A lysine on a loop gives this site its character: it is a positive charge set beside helices that offer both greasy and acidic surface. The target is a phage protein from Bacillus subtilis, and the binder is an antibody Fv with a heavy and a light chain. Residues are numbered sequentially along each chain as shown.

Target sequence: MKIIKELERGINRLKAKDPFDEAASNLIICIAAYCSEAKINLTTEDGKLNTDLLTRLIEDMPKVIHDLDDSSDAKQYFNHHFGQLALPLLESIKTMAMSVVRHFD

Starting binder: VH: QVQLVQSGGEVKKPGASVKVSCKASGYYIEYRPISWVRQAPGQGLEWMGWIHAQVRETKYAQKVQGRVSMTIDTHTSTANMELRSLRSDDTAVYYCAKSNAGGGSGSPVSSLDVWGQGTTVTVSS VL: DVVMTQSPLSLPVTLGQPASISCRSSQSLLDSDGNTYLSWFQQRPGQSPRRLIYKASNRASGVPDRFSGSGSGTDFTLKISRVEAEDVGVYYCMQSVTEPLTFGGGTKVEIK

Backbone model:
Amino acid sequence: MKIIKELERGINRLKAKDPFDEAASNLIICIAAYCSEAKINLTTEDGKLNTDLLTRLIEDMPKVIHDLDDSSDAKQYFNHHFGQLALPLLESIKTMAMSVVRHFD
Amino acid sequence: QVQLVQSGGEVKKPGASVKVSCKASGYYIEYRPISWVRQAPGQGLEWMGWIHAQVRETKYAQKVQGRVSMTIDTHTSTANMELRSLRSDDTAVYYCAKSNAGGGSGSPVSSLDVWGQGTTVTVSS
Amino acid sequence: DVVMTQSPLSLPVTLGQPASISCRSSQSLLDSDGNTYLSWFQQRPGQSPRRLIYKASNRASGVPDRFSGSGSGTDFTLKISRVEAEDVGVYYCMQSVTEPLTFGGGTKVEIK
């Protein structure tokens, strides 16, 4: 919960500098929904955001989503926002989401 | 369809090691925890540990801690369990089983939804 | 470790009649996320275990609706409303609220 709010603050700072970041925000929200369903802790043992894990999740999200049940909130959210996108556009959105994560390195 | 197919049965002497493999199909093996569970002849089920490659965590049951290693090879979609310094009471059927969620930092593991067919390991002198 | 106690050890049942299997845990299986991490498995003779019930009361896909799970906290029940010949085997409960994952001792169901 606290980590998701810090990610939202990072997204908001990015949006102020780059107003087309809504898609990157939606991808990060999708990842947060997946981690909640999968019981994945996004913090390291010292309480900081696990940016290595988040980077891998951003890269892998289409494959991760493919394996989820159709009833998954994360899968439904991903398909709603990204299911019709061409691959180059999805890659651009992943790059924008990674820039938000790097603010937490 | 999700499947876990295990390597064939083995006969070992005390003191040896055994490696049981579990090949996953129908999903990406790295995104789900895999548990190893064994069943001695005529006995119940005993959890040995789990591995979760996505979060890079492994947990072992205390009874086998120090003798067991669990790994994932994502290129071959295979989970491996190695048990060293075998004893006669390690004679059992060894199962791999996947979960949909869990692991890491004390989070509950979801149920074991798909099981391999089992691998019989017999330890005898 | 959480101790899981099943009863009875052996359950001879008449074909077409109900059967009930009890499982009790040494501590609550309710997690702070609101879920109860109790599963039931069936192991037919010579086969690997098959999941029947997860999170105490949810029936797994492909499991006949004559199987139902109930209970909360530390007391749980698996019911078979009308036993069929294919239901012969050993039934196990399992907790996964905390490590190590632990199983009940099993209940052998036989047709008498």

The lysine is the target's K39. In the starting design, light D33 forms a salt bridge with it, and heavy S107 hydrogen-bonds to its backbone. Nearby, heavy A101 packs against the target's A38, while heavy G102 pairs with A38 backbone to backbone. Heavy V55 rests on the target's I40, and heavy Q54 bonds with the target's Y34. Further along, heavy Y28, Y31 and R32 cover the target's D60, K63, V64 and D67. Every structure and ranking here is a computer prediction, and none has been tested by experiment.

Each step below applies one or more mutations to the best design so far. A variant that ranks higher becomes the new best; otherwise the earlier design stays.

## Step 1: heavy R32Y/G102W

The first step changes two heavy-chain loop residues, R32 to tyrosine and G102 to tryptophan. The double mutant ranks far lower than the starting design, which is kept.

In the starting design, the side chain of heavy R32 hydrogen-bonds to the backbone of the target's D67, and heavy G102 makes its backbone pairing with the target's A38. With both residues changed, the model no longer places the binder reliably, so no new contacts can be read. One likely factor is bulk: tryptophan puts a large ring system where glycine has no side chain at all. The two mutations arrive together, so the loss cannot be assigned to either.

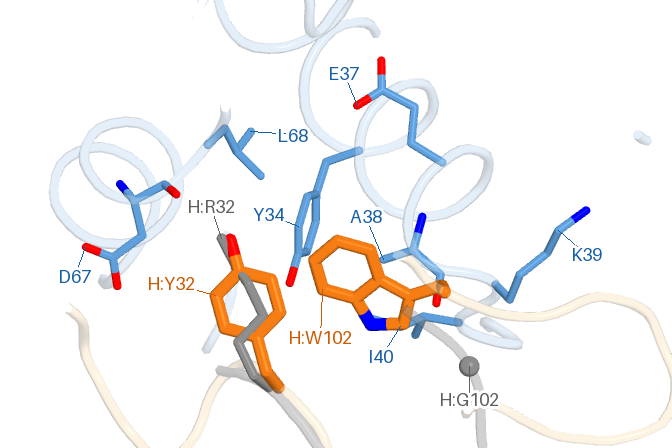
Heavy R32Y/G102W laid onto the earlier pose, near target residues Y34, A38, K39 and D67; old side chains are gray, new ones orange and the target's residues blue. The close-ups each come from a single predicted structure, whose polar contacts are dashed; only those that persist from model to model count as bonds in the text.

## Step 2: heavy V55W

Here a single mutation replaces heavy V55, in the second heavy-chain loop, with tryptophan. The variant ranks far lower, and the starting design remains the best design so far.

Heavy V55 is a small hydrophobic residue packed against the target's I40. Tryptophan is hydrophobic too, but much larger, and the predicted pose becomes unreliable. Because nothing else changes, the drop belongs to this mutation. The probable reason is size: the space beside I40 seems to suit valine and not a large double ring.

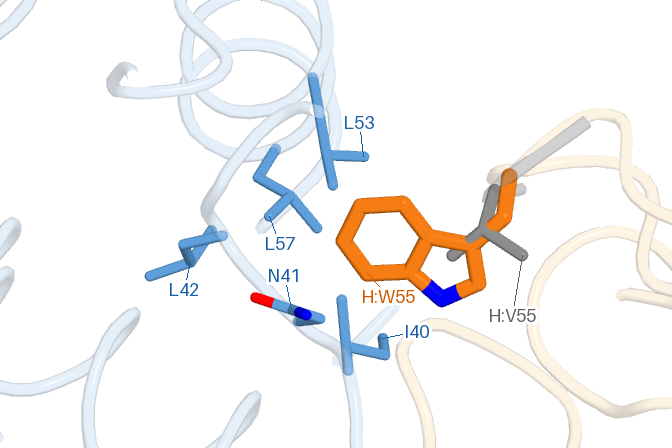
Heavy V55W laid onto the earlier pose, near target residues I40, L42, L53 and L57.

## Step 3: heavy Y27E/S105A/S107R with light D33P

This step mutates three heavy-chain residues, Y27 to glutamate, S105 to alanine and S107 to arginine, and one light-chain residue, D33 to proline. The combination ranks far lower than the starting design, which again stands.

Two of the four positions work directly on the target's K39: heavy S107 bonds to its backbone and light D33 forms the salt bridge. Heavy Y27 only grazes the target's D67, and heavy S105 has no lasting contact. After the change, no trustworthy placement emerges. Charge offers a plausible reason, since the set removes a negative partner of K39 and adds a positive arginine at a position that had been bonding to it. How much each mutation contributes remains unknown.

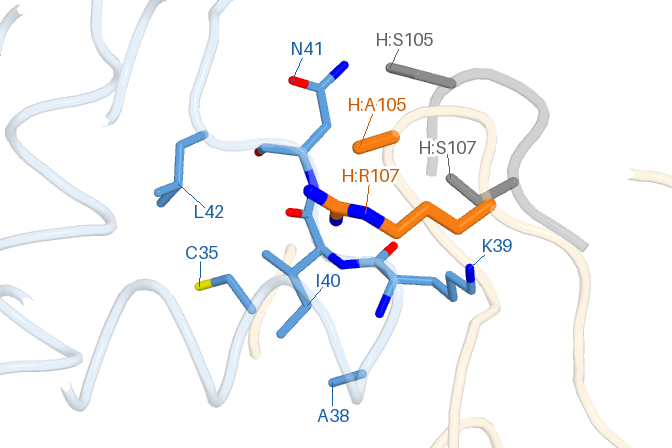
Heavy S107R and S105A laid onto the earlier pose, near target residues A38, K39 and I40.

## Step 4: heavy Y28V/Y31W

Two tyrosines in the first heavy-chain loop change, Y28 to valine and Y31 to tryptophan. The pair ranks lower, and the starting design is carried forward.

Heavy Y31 hydrogen-bonds to the target's D60 and packs on D60, K63 and V64. Heavy Y28 packs on the target's K63 and D67, and its backbone bonds to D67. The variant has no dependable pose to compare. Tryptophan keeps an aromatic surface at position 31 but lacks tyrosine's hydroxyl, which may matter beside the acidic D60. Valine at position 28 changes at the same time, so this reading is tentative.

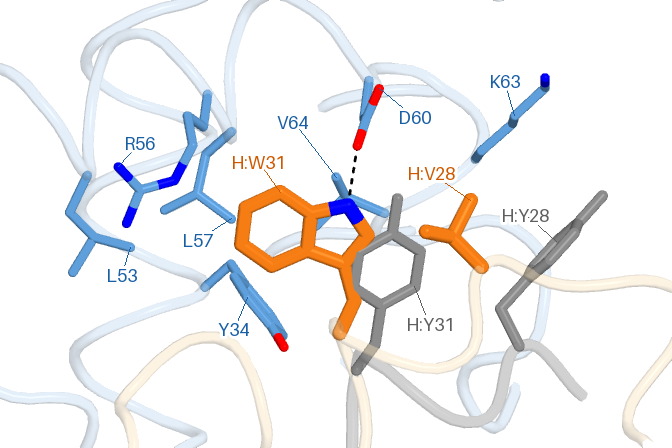
Heavy Y28V/Y31W, near target residues D60, K63 and V64.

## Step 5: heavy E30T/R32K/A101S/S107N

Four modest heavy-chain mutations come together: E30 to threonine, R32 to lysine, A101 to serine and S107 to asparagine. This variant also ranks lower than the starting design, which stays in place.

Before the change, heavy R32 bonds to the backbone of the target's D67, heavy A101 packs on A38, heavy S107 bonds to the backbone of K39, and heavy E30 lightly brushes K63. Afterwards the interface is not predicted with confidence. Lysine preserves the positive charge of R32, and asparagine preserves polarity at position 107, so simple loss of character at those sites is not an adequate account. The contacts do not show which mutation is responsible.

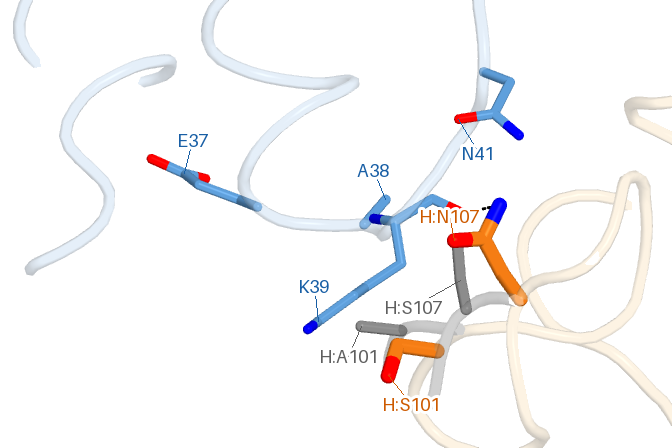
Heavy A101S and S107N, near target residues E37, A38, K39 and N41.

## Step 6: heavy Q54E/A101P

Heavy Q54 becomes glutamate, and heavy A101 becomes proline. Together they rank higher than the starting design, and the double mutant becomes the best design so far.

Heavy Q54 had bonded to the target's Y34 and, through its own backbone, to R56. The new E54 packs on the target's L53 and forms a salt bridge with R56. Heavy P101 still packs on A38 and now reaches L68 as well. The whole pose shifts: heavy R32 gains a salt bridge with the target's D67, a bond to the backbone of V64 and packing on L68. In exchange, heavy Y28 loses its contacts with D67, and heavy Y31 loses its packing on K63. The new pairings of opposite charges may help, but the two mutations are not separated, so neither earns the credit alone.

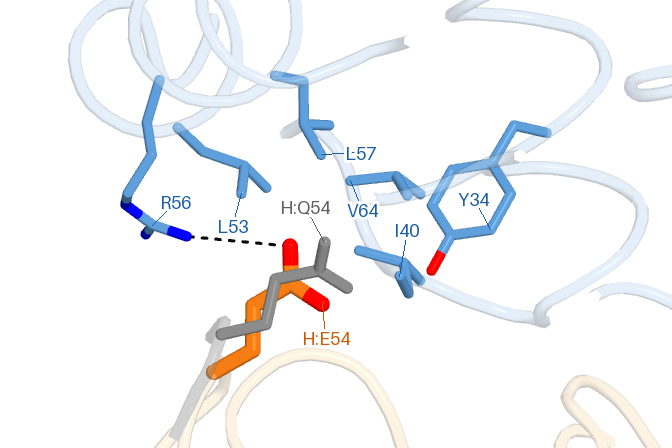
Heavy Q54E, near target residues Y34, L53, R56 and L57.

## Step 7: heavy G102V

A single mutation puts valine in place of heavy G102, next to the new P101. It ranks lower, so the step 6 design remains the best so far.

In that design, heavy G102 lies lightly against the target's E37, A38 and K39. Valine keeps only a slight touch on E37. The listed change is small, but it comes from this mutation alone. Added bulk is a reasonable suspect, because even a modest side chain takes up room that glycine leaves empty.

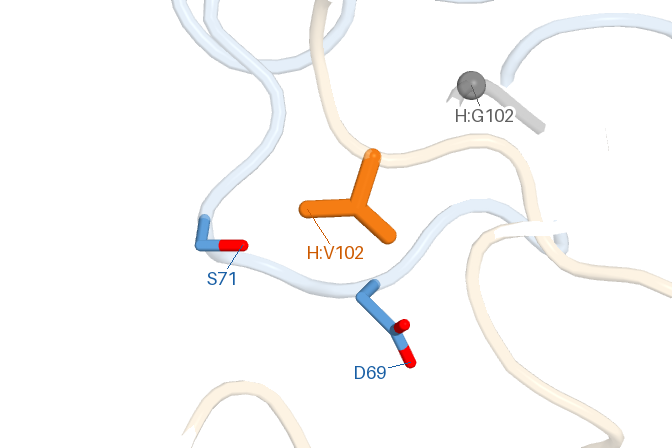
Heavy G102V with the old binder laid onto the new pose, near target residues D69 and S71.

## Step 8: heavy R32Q/N100G/G104S/G106S

Four heavy-chain residues change: R32 to glutamine, N100 to glycine, and both G104 and G106 to serine. The variant ranks far lower, and the step 6 design is retained.

Heavy R32 is now a busy residue, bonded to the target's Y34 and the backbone of V64, paired with D67 and packed on L68. Heavy N100 hydrogen-bonds to the target's D69. The two glycines merely skim K39. None of this survives as a confident prediction. Glutamine is polar but uncharged, so it cannot form the salt bridge with D67, a likely part of the loss. The other three mutations may contribute too.

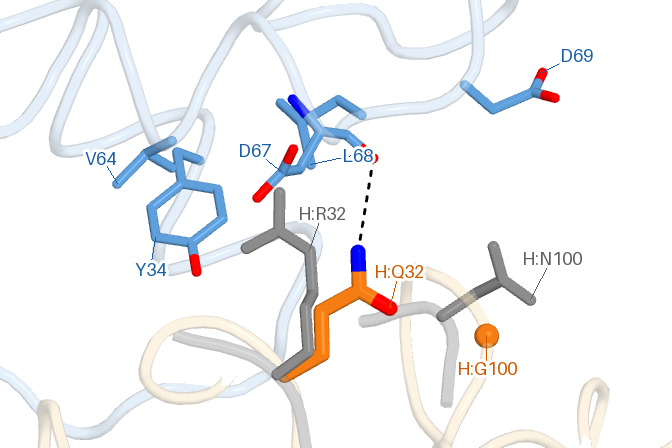
Heavy R32Q and N100G, near target residues Y34, V64, D67, L68 and D69.

## Step 9: heavy G102P

Heavy G102 changes again, this time to proline and with no other mutation. The result ranks lower than the step 6 design, which stays the best so far.

Proline gains packing on the target's K39, where glycine had only a light touch. Contacts elsewhere disappear, however: heavy R32 loses its bond to the backbone of V64 and its packing on L68, and heavy N100 loses its bond to D69. As with valine, the cause may be the extra bulk at position 102. A new contact at the mutated residue does not guarantee a better interface overall.

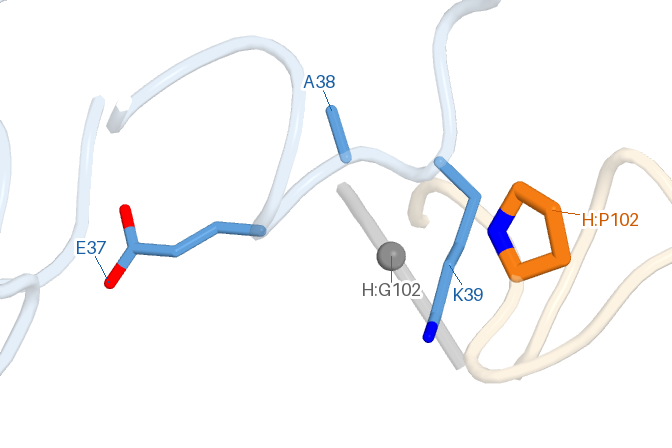
Heavy G102P, near target residues E37, A38 and K39.

## Step 10: heavy Y28L

Heavy Y28, in the first loop, becomes leucine. This single mutation ranks higher and gives a new best design so far.

In the step 6 pose, heavy Y28 packs only on the target's K63. Leucine packs on both K63 and D60, and the neighboring heavy Y31 gains a hydrogen bond to the backbone of R56. Leucine is smaller than tyrosine and fully hydrophobic, so it may settle well against the carbon chain of K63. The valine tried here in step 4 came with Y31W and in a different pose, so that result does not count against a small hydrophobic residue.

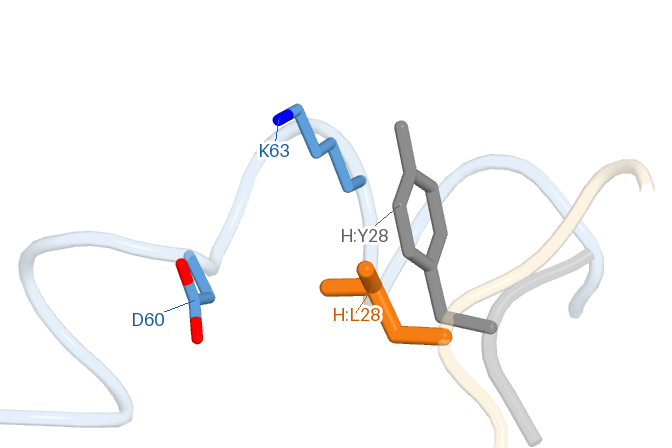
Heavy Y28L, near target residues D60 and K63.

## Step 11: heavy G106I/D113S

Two mutations late in the third heavy-chain loop follow: G106 to isoleucine and D113 to serine. The pair ranks lower, leaving the step 10 design in front.

Heavy G106 barely reaches the target's K39, and isoleucine finds no lasting contact. Heavy D113 sits near the target's D69, two negative charges close together, and serine removes that clash. Even so, the variant falls, and heavy Y31 loses its bond to the backbone of R56. The contacts do not explain how these mutations cause that loss, or which one matters.

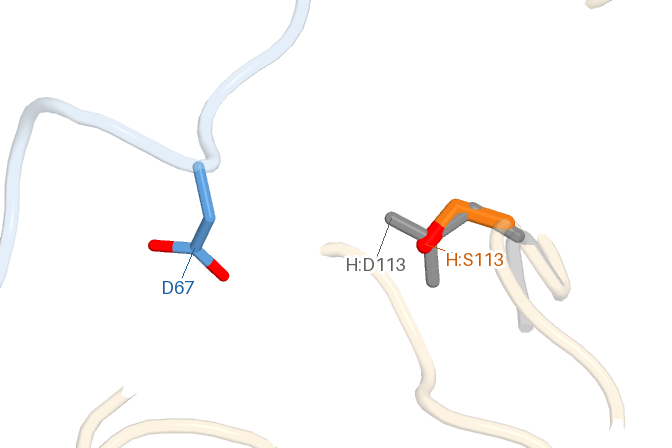
Heavy D113S, near target residue D67.

## Step 12: heavy Y31V with light Y37R

One tyrosine changes on each chain, heavy Y31 to valine and light Y37 to arginine. The combination ranks far lower, and the step 10 design is kept.

Heavy Y31 bonds to the target's D60 and the backbone of R56 while packing on L57, D60 and V64. Light Y37 hydrogen-bonds to K39. The variant yields no reliable pose. Both mutations remove a tyrosine hydroxyl from a position that was hydrogen-bonding, which plausibly hurts, though their separate effects are unknown.

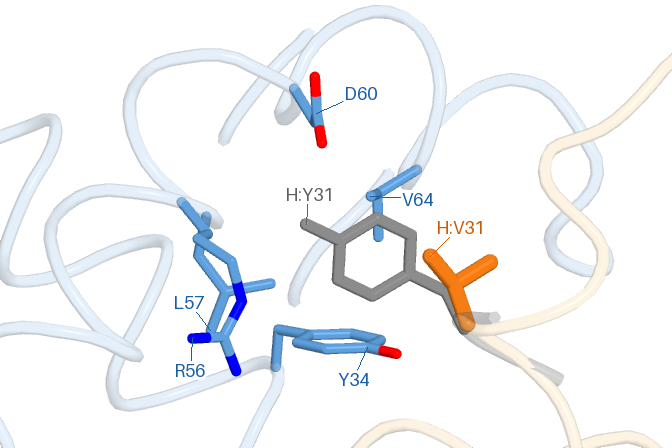
Heavy Y31V laid onto the earlier pose, near target residues Y34, R56, L57, D60 and V64.

## Step 13: heavy N100Y/P101L/G102Y/G103D

Four consecutive residues in the third heavy-chain loop change: N100 to tyrosine, P101 to leucine, G102 to tyrosine and G103 to aspartate. The variant ranks far lower, so the step 10 design holds its place.

These residues form a compact stretch. Heavy N100 packs on the target's L68 and D69 and bonds to D69; heavy P101 packs on Y34, A38 and L68; heavy G102 lightly meets E37, A38 and K39; and the backbone of heavy G103 bonds to K39. With all four replaced, the prediction loses its footing. Every new side chain is larger than the old one, so crowding is a sensible inference, but the set cannot show where it begins.

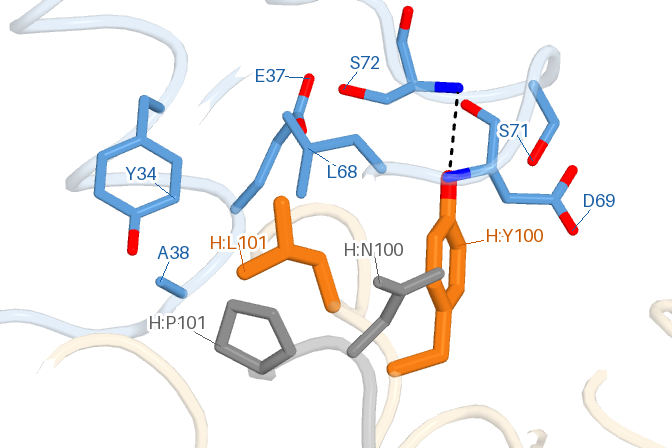
Heavy N100Y and P101L, near target residues Y34, A38, L68 and D69.

## Step 14: heavy E30Q/H52F/E54Q/T58S

Four heavy-chain mutations are made at once: E30 to glutamine, H52 to phenylalanine, E54 to glutamine and T58 to serine. The variant ranks higher and replaces the step 10 design.

Heavy E30 had placed a negative charge near the target's D60; glutamine still skims D60 without that charge, which may ease repulsion. Heavy F52 touches I40 lightly, where histidine had no lasting contact. Heavy E54 had packed on L53, and Q54 now spreads light contact over Y34, I40, L53 and L57. Position 58 has no steady contact before or after. Elsewhere, the backbone of heavy G26 gains a bond to H66, and heavy N100 bonds to the backbone of D69 instead of its side chain, while heavy P101 loses its packing on L68. The gain belongs to the group, not to any one member.

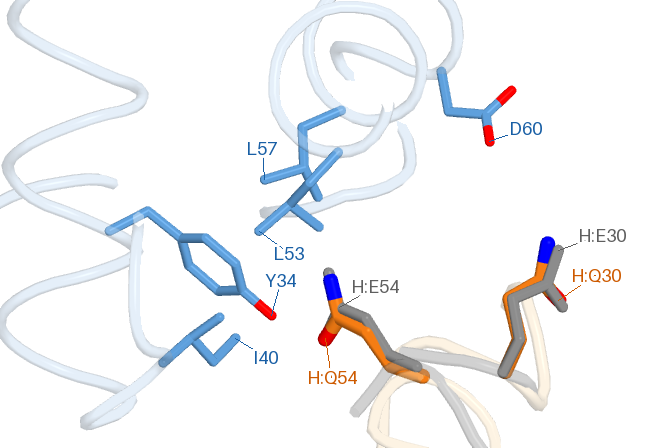
Heavy E30Q and E54Q, near target residues Y34, I40, L53, L57 and D60.

## The final design

The step 14 design is the overall best, and it ranks far higher than the starting design. It differs from the start by heavy Y28L, E30Q, H52F, T58S and A101P; position 54 is glutamine again.

Final binder: VH: QVQLVQSGGEVKKPGASVKVSCKASGYLIQYRPISWVRQAPGQGLEWMGWIFAQVRESKYAQKVQGRVSMTIDTHTSTANMELRSLRSDDTAVYYCAKSNPGGGSGSPVSSLDVWGQGTTVTVSS VL: DVVMTQSPLSLPVTLGQPASISCRSSQSLLDSDGNTYLSWFQQRPGQSPRRLIYKASNRASGVPDRFSGSGSGTDFTLKISRVEAEDVGVYYCMQSVTEPLTFGGGTKVEIK

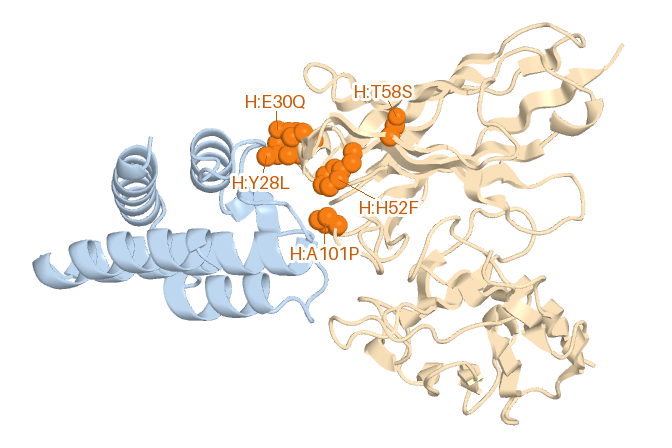
The whole predicted complex, with the target pale blue, the binder pale orange and the side chains that differ from the start shown as orange spheres.

## What this target wants from a binder

The predictions favor a heavy chain that carries most of the interface and a light chain that holds the target's K39. At heavy position 31, they favor tyrosine, which packs on L57, D60 and V64 and bonds to D60; tryptophan and valine both rank lower, though each comes with another mutation. At heavy position 32, they favor arginine, which pairs with D67 and also reaches Y34, V64 and L68. Tyrosine, lysine and glutamine all fall there, again in company, so positive charge alone may not be enough.

Heavy position 28 has cleaner evidence: leucine alone ranks higher than tyrosine, packing on D60 and K63. Heavy position 102 is clearer still. Valine and proline each rank lower on their own, and larger residues fall within combinations, so glycine is the safe choice. Heavy position 55 favors a small hydrophobic residue beside I40, since tryptophan alone ranks far lower.

Proline at heavy position 101 and asparagine at 100 fit the final interface, against A38 and Y34 and against L68 and D69, but neither has been tested alone. Position 54 is less settled, because glutamate and glutamine each arrive in a higher-ranking group.

On the light chain, the predicted interface uses acidic D31 and D33 and the hydroxyl of Y37 around K39, while R51 pairs with D69. It is prudent to avoid extra positive charge near K39, extra negative charge near D60, and bulk in the glycine-rich heavy loop. Those cautions rest largely on combined mutations, so testing each change alone is the natural way to firm them up.